Editing a minibinder against dTDP-4-dehydrorhamnose 3,5-epimerase

Our target is dTDP-4-dehydrorhamnose 3,5-epimerase from Pseudomonas: MTDFTLQATELEGLYLIQQKVFCDDRGRFARLFCQGRLTVQHRPFAVRQVNHSRTVEKGSVRGLHYQKAGYAESKLITCIRGAIWDVVVDLRPQSATYLQWHAEELRADDGRSLLIPAGFAHGFQSLTDESEVLYLTDADYSPEHEAGLSVNDPALSIRWPLPVKNLSTKDSCHPLLDQGFPGVVL

Our starting binder has 64 residues: MKVKDMSFREFIREFRRFRRQIRDLRDMGDDARLVTRKSGRLYTLRDLENMTADEFYEFVEETR

Modelled complex:
């Protein structure tokens, strides 16, 4: 019934997951998550939280966020309304792709989700008004261990498709990588 | 740079990456498939495990 298809990216262990989409006269159906079908970093992806965001204005950026070593999380990211430019950065010092970034345009109804291993930073830019994102995570939110990277860090040189808008105060104040960044050791 | 122009060190790096991709697919189940970014070509686990050297060089080029 369900074919399970991965699209590789240039970042180690980072994959797009392509869902099977069923359509009929009433609309469409896609299974976004099935326990026991997804594995990340050699372990079953065991969802602990499902979070939903709504971002009102096109161009708005959230991120880049990660949780520190000992509290790092894997994520499954799905756009369910509008479209986003979803960006991840590899923060694992032992990785062949350390401090490299990758982006995907994720649109509602395109049948794709991004499965992000622990040890990555994550953020996105809304490409439309009224974007909505589901986040499935395998660790609890830990505010004492949450940290971030600047979306404009010259060491990353992320190419945002639109002018960056509406950063929160917190997201506008993240330290730059050239100030002794240790990475996320798993 | 063309895949056939890879240094020995670059080849070993790509081969190790390829082996990790096979492992990642195997962890997802025998029915998991990999699709390439450039051509959209679909590979089963069996396809990857039985790949010839020439097919490997093409695969690396298509996944860059």

The site is an exposed strand near the target's N-terminus, around L6, together with nearby Y15 and a loop carrying R37, T39 and H42. The binder pairs its first strand with that strand, backbone to backbone, and lays its first helix across Y15 and the loop. All structures and binding outcomes here are computational estimates, and none has been measured. Each design is made from, and compared with, the best so far, which we call the template.

We begin with Q21Y, D24S and L34M. Binder D24 hydrogen-bonds to target Y15 and rests against it, while Q21 and L34 only graze that area. The result is a large predicted loss, and the model cannot place the binder with confidence. Serine may be too short to reach Y15, or the new tyrosine may crowd it, but we cannot separate the edits.

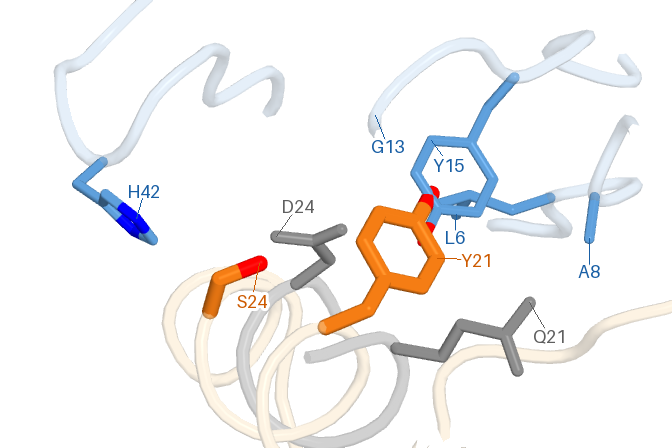
Q21Y and D24S overlaid on the template's pose near target A8 and Y15, with old side chains gray, new ones orange and target residues blue. Only one of the repeated predictions is pictured each time, with dashes for its possible hydrogen bonds; the description keeps to bonds found in a majority of the models.

Next come L25W, M28A and R33H. Binder L25 brushes target L6, and M28 nestles against target L6, L38 and T39. Binder R33 pairs with the target strand, also forming a salt bridge to D3 and a hydrogen bond to T5. By the model, this design is far less likely to bind, and no reliable pose emerges. Alanine plausibly leaves a hollow where methionine covers a greasy patch, and tryptophan may not fit.

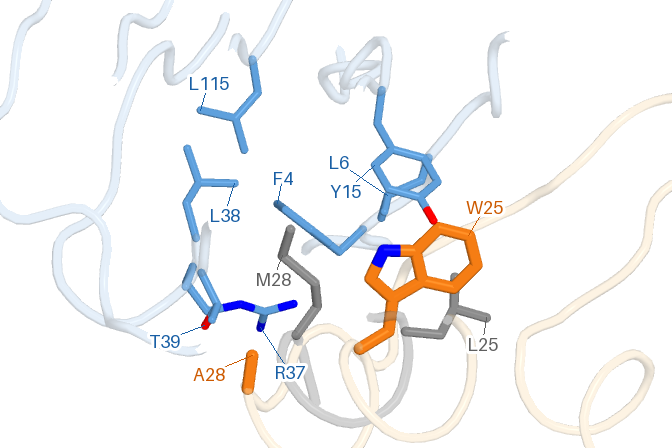
M28A and L25W overlaid on the template's pose, with target L6, Y15, L38 and T39.

Now consider D27E, A32V and V35A. Binder D27 hydrogen-bonds to target T39 and H42, A32 hardly reaches target F4, and V35 lies against target T5 and Q7 while its backbone pairs with L6. Together the edits are predicted to be helpful, and this design becomes the template.

E27 keeps the hydrogen bonds and now also leans on target H42. V32 covers target F4 and L6, A35 preserves the backbone pairing, and binder L34 meets target Q7. In exchange, binder R23 loses its hydrogen bond to H42, and M28 its contact with target L38. Added hydrophobic cover at 32 and a closer strand fit at 35 are reasonable explanations, though no edit is tested alone.

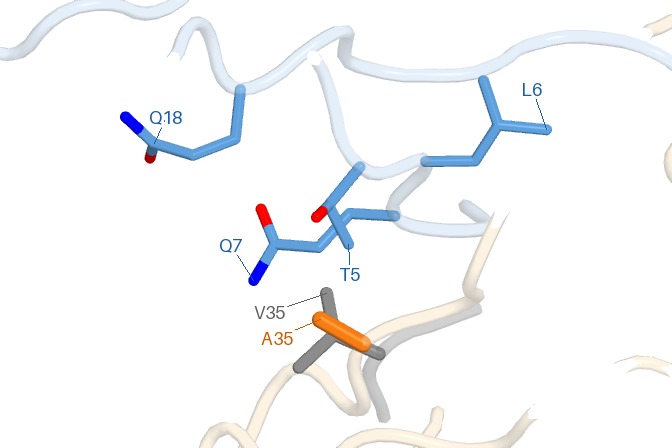
V35A beside target T5, L6 and Q7.

To that template we add D24E, V60L and E61R. Binder D24 still sits against target Y15 and hydrogen-bonds to it, while V60 and E61, in the third helix, make no lasting target contact. We get a large predicted gain, so all three edits pass into the template.

E24 keeps the hydrogen bond but no longer presses on the ring. Other binder residues gather around Y15: Q21 hydrogen-bonds to it, and L25 and L34 settle against it. Binder R17 lets go of target T9, and L34 of target Q7. Tyrosine suits this arrangement, with a hydroxyl for polar partners and a ring for leucines. The longer glutamate may make room for them, although the other edits could act through the binder's fold.

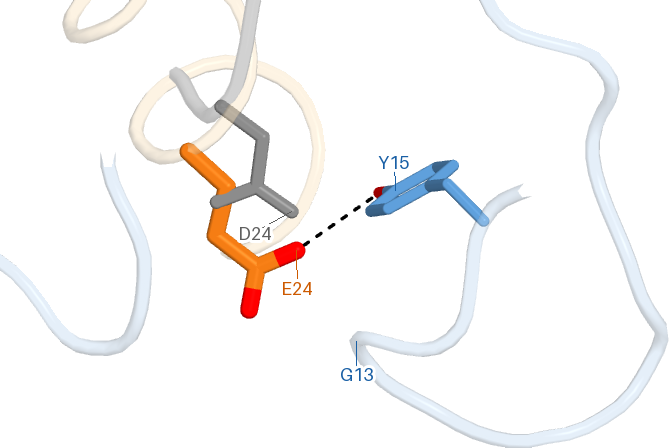
D24E beside target G13 and Y15.

The next design carries R23M, L25F and A35T. Binder R23 touches target H42, and L25 touches Y15. In this template, A35 pairs with the backbone of target L6 and A8 and sits against Q7. The set is computed to be strongly unfavorable, with no dependable pose. Perhaps phenylalanine overfills the space beside Y15, or branched threonine disturbs the strand fit.

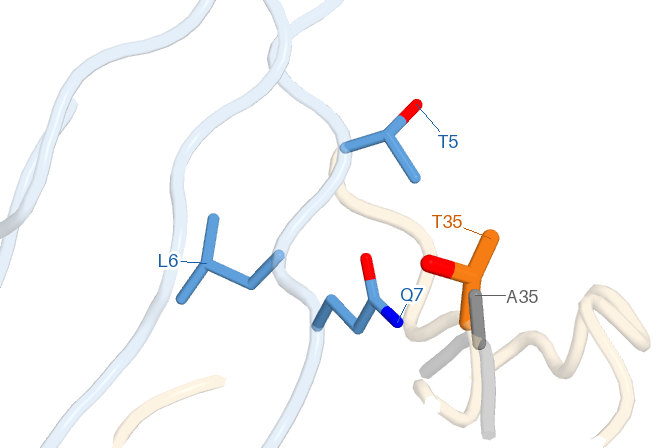
A35T with target T5, L6 and Q7.

What about E10Q, A35S and D54A? Binder E10 and D54 have no regular partner on the target, while A35 lies along its strand. These edits are expected to hurt considerably. S35 hydrogen-bonds to the backbone of target L6 but loses A8 and Q7. Binder D31 picks up target T2, while Q21, R23 and M28 lose contacts with target Y15, H42 and F4, respectively. The hydroxyl may shift the strand by competing for its backbone, though removing the acidic residues could matter too.

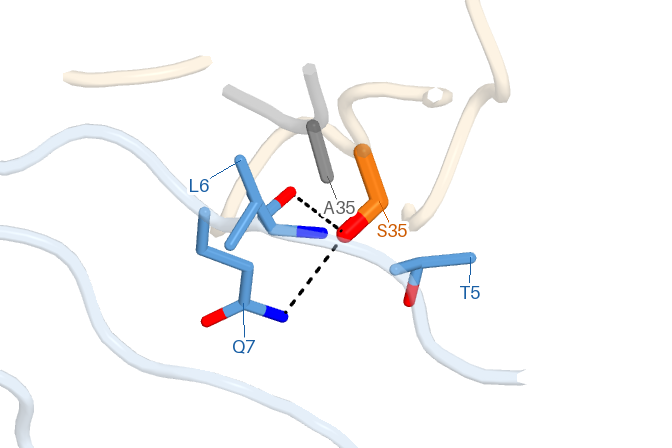
A35S facing target T5, L6 and Q7.

We turn to E27D, V32A and L42E. Binder E27 holds target T39 and H42, V32 covers F4 and L6, and L42, in the second strand, skims target T5. The predicted loss is large, and the binder's placement becomes uncertain. The two reversions probably give up reach and hydrophobic cover, but a new charge at 42 could also unsettle the fold.

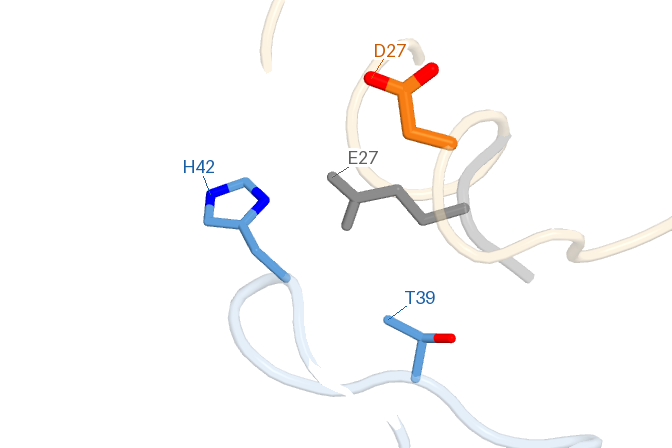
E27D overlaid on the template's pose beside target T39 and H42.

Another design combines F18Y, V32A and A35E. Binder F18 has no persistent target contact, V32 lies on target F4 and L6, and A35 adjoins Q7. This combination is predicted to be very harmful. Without a trustworthy pose, we can only suggest that it uncovers the hydrophobic patch while forcing a long, charged side chain against the strand.

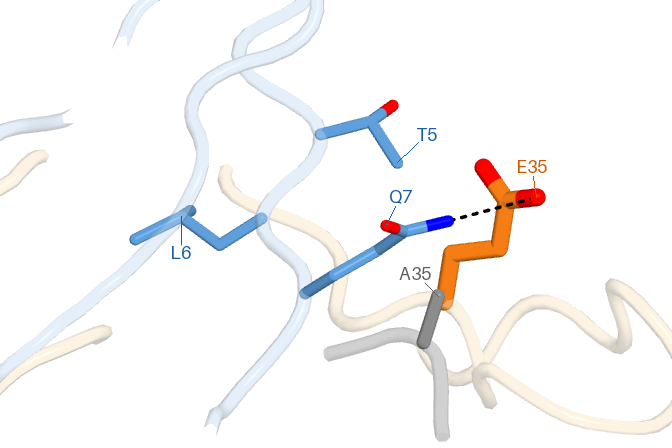
A35E next to target T5, L6 and Q7.

Now take R20Y, E24S and T63F. Binder R20 forms a salt bridge with target E12, E24 hydrogen-bonds to Y15, and T63 rests on A8. Binding is much less likely, by the model, which finds no convincing arrangement. Tyrosine cannot replace arginine's charge, serine lacks glutamate's reach, and phenylalanine may be too large beside A8. Any of these could contribute.

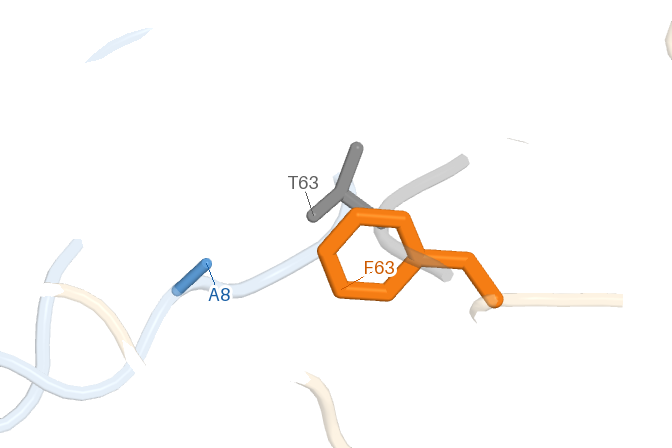
T63F overlaid on the template's pose beside target A8.

Then we have Q21R, L34F and T63N. Binder Q21 hydrogen-bonds to target Y15, L34 fits among target L6, A8 and Y15, and T63 also meets A8. The edits are computed to be highly unfavorable, leaving the pose unresolved. One reading is that the space around Y15 is already filled, with little room for arginine or a rigid ring.

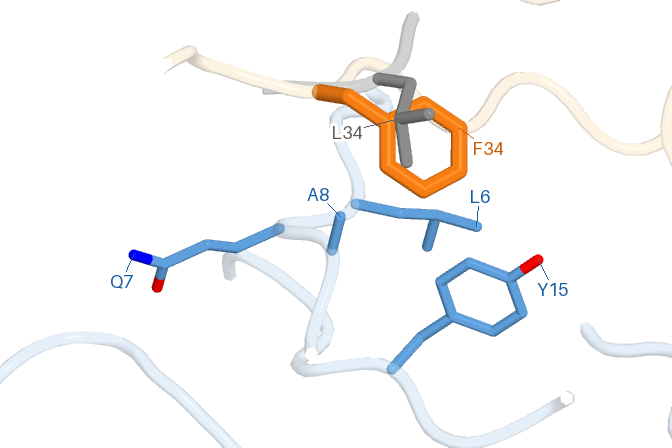
L34F overlaid on the template's pose among target L6, A8 and Y15.

Next are Q21A, E24A and A35E. Binder Q21 and E24 are the polar partners of target Y15, and A35 pairs with the target strand. Here we see a steep predicted loss and no reliable complex. Alanine side chains cannot hydrogen-bond to Y15, which may explain it, but glutamate at 35 is also a suspect.

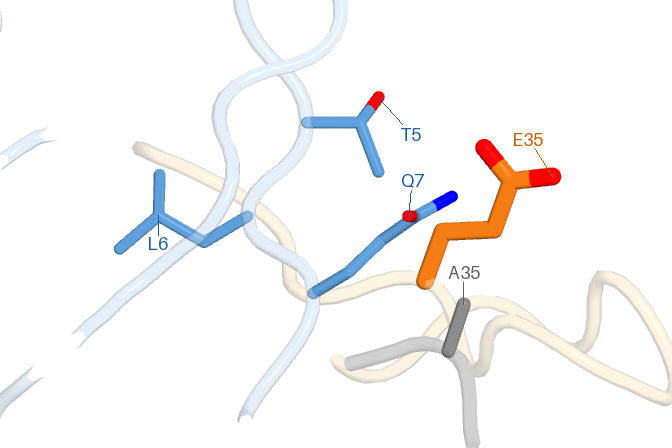
A35E alongside target T5, L6 and Q7.

Consider R23S, L25M and E27Q, all on the binder's first helix. R23 leans on target H42, L25 on Y15, and E27 engages both T39 and H42. The model makes this design far less likely to bind and cannot settle its position. Glutamine keeps glutamate's size but drops its charge, and serine is much shorter than arginine, so the hold around H42 may suffer. Methionine may also fit Y15 less well.

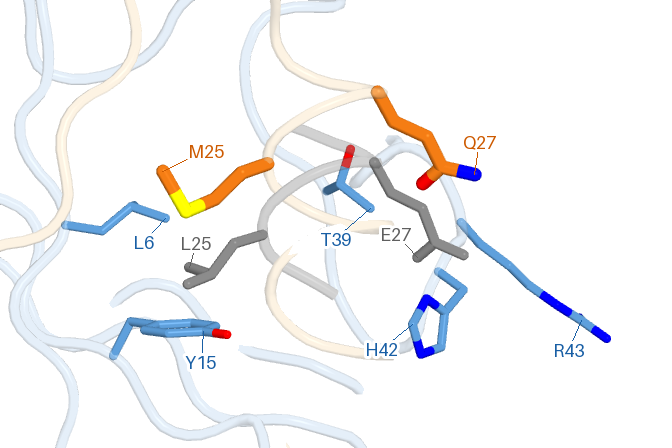
E27Q and L25M with target Y15, T39 and H42.

E27Q also appears with R17K and R33A. Binder R17 hydrogen-bonds to the backbone of target E10 and touches E12, E27 meets T39 and H42, and R33 pairs with the backbone of target F4 and L6. This trio is expected to hurt badly, and its pose is uncertain. Lysine may not reproduce arginine's hydrogen bonding, and alanine, though capable of backbone pairing, favors strands less. The shared E27Q is suggestive, but it is not isolated.

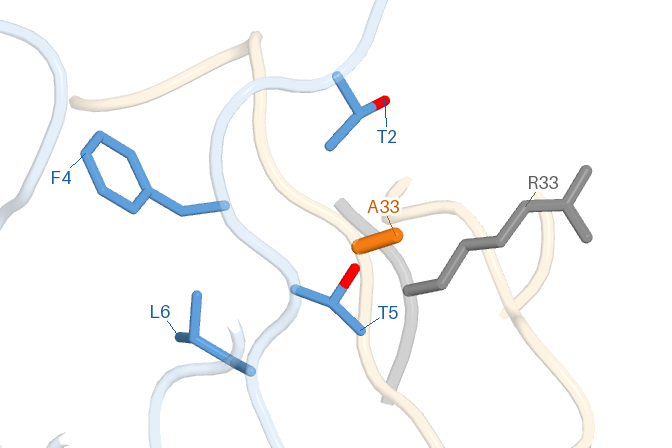
R33A near target F4, T5 and L6.

We move to Q21E, A35S and E55D. Binder Q21 bonds to target Y15, A35 runs along target L6 through A8, and E55 has no consistent target contact. The outcome is a heavy predicted loss.

E21 keeps the Y15 bond and adds one to the backbone of target G13, but it sits near the like-charged target E12. Binder R20 loses its salt bridge to E12, R17 its bond to target E10, and R23 its contact with H42. New contacts with target Q7, L38 and Q41 apparently do not compensate. Charge repulsion is a plausible cause. S35 keeps the strand pairing this time, yet again adds a hydrogen bond to the L6 backbone and loses Q7, so it may contribute as well.

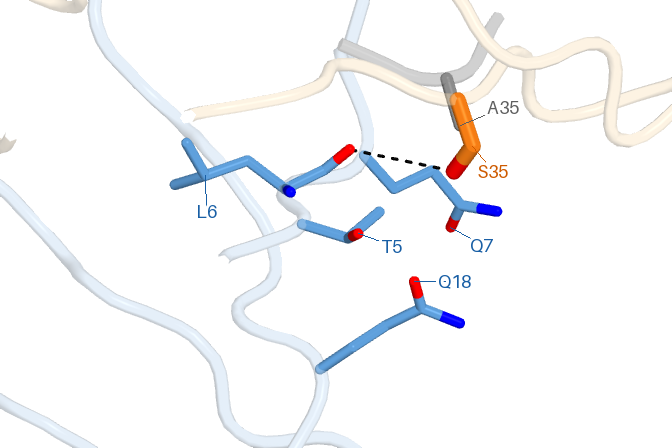
A35S with target T5, L6, Q7 and Q18.

Now try V32Q, R37P and L42A. Binder V32 covers target F4 and L6, the binder's own R37 touches target A8 and forms a salt bridge with E104, and L42 grazes T5. These edits are predicted to be severely harmful, and no credible pose results. Proline removes the charge and constrains the backbone just past the paired strand, while glutamine brings a polar group to a greasy patch. Either could be responsible, as could lost internal packing at 42.

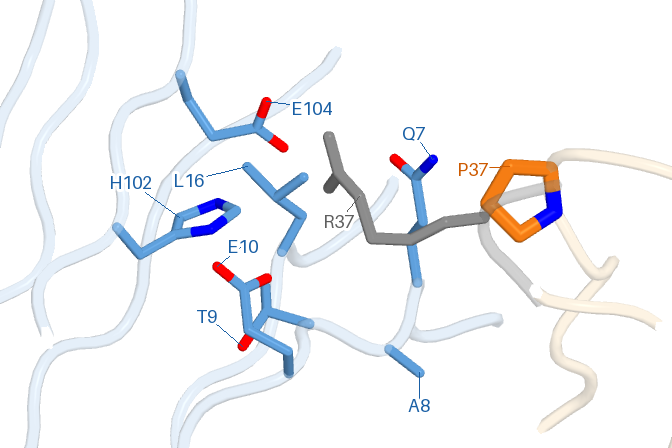
Binder R37P overlaid on the template's pose near target A8 and E104.

The best design overall carries D24E, D27E, A32V, V35A, V60L and E61R, and by the model it is far more likely to bind than the start: MKVKDMSFREFIREFRRFRRQIRELREMGDDVRLATRKSGRLYTLRDLENMTADEFYEFLRETR

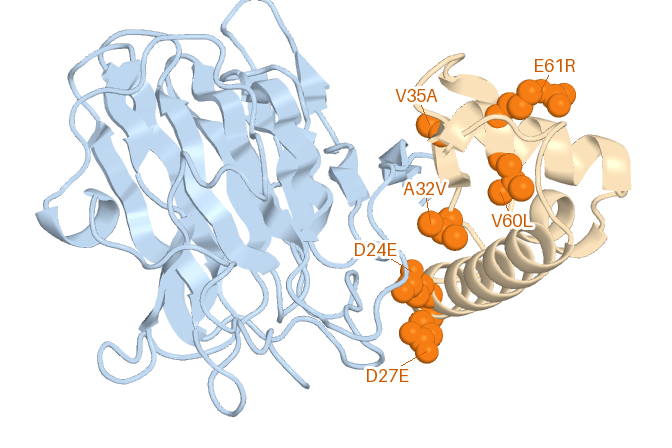
The final complex, with the target pale blue, the binder pale orange and side chains that differ from the start as orange spheres.

So what does this target want? Because the edits come in groups, preferences at single positions are inferences. The predictions favor a binder strand, positions 33 to 35, paired with the backbone of target F4, L6 and A8, with a small alanine at 35. They favor moderately sized hydrophobic side chains alongside it: M28 and V32 over target F4 and L6, and L25 and L34 against target Y15, whose polar partners are a neutral Q21 and a long E24.

Around that center, they favor binder E27 and R23 at target H42, R17 at target E10, and T63 at target A8. Complementary charges complete the rim: binder R20 with target E12, binder D31 with target R37, and binder R37 with target E104. The predictions argue against added aromatic bulk around Y15, polar or charged side chains at 35, an acid at 21 near target E12, and shortening the side chains at 24, 27, 28 and 32.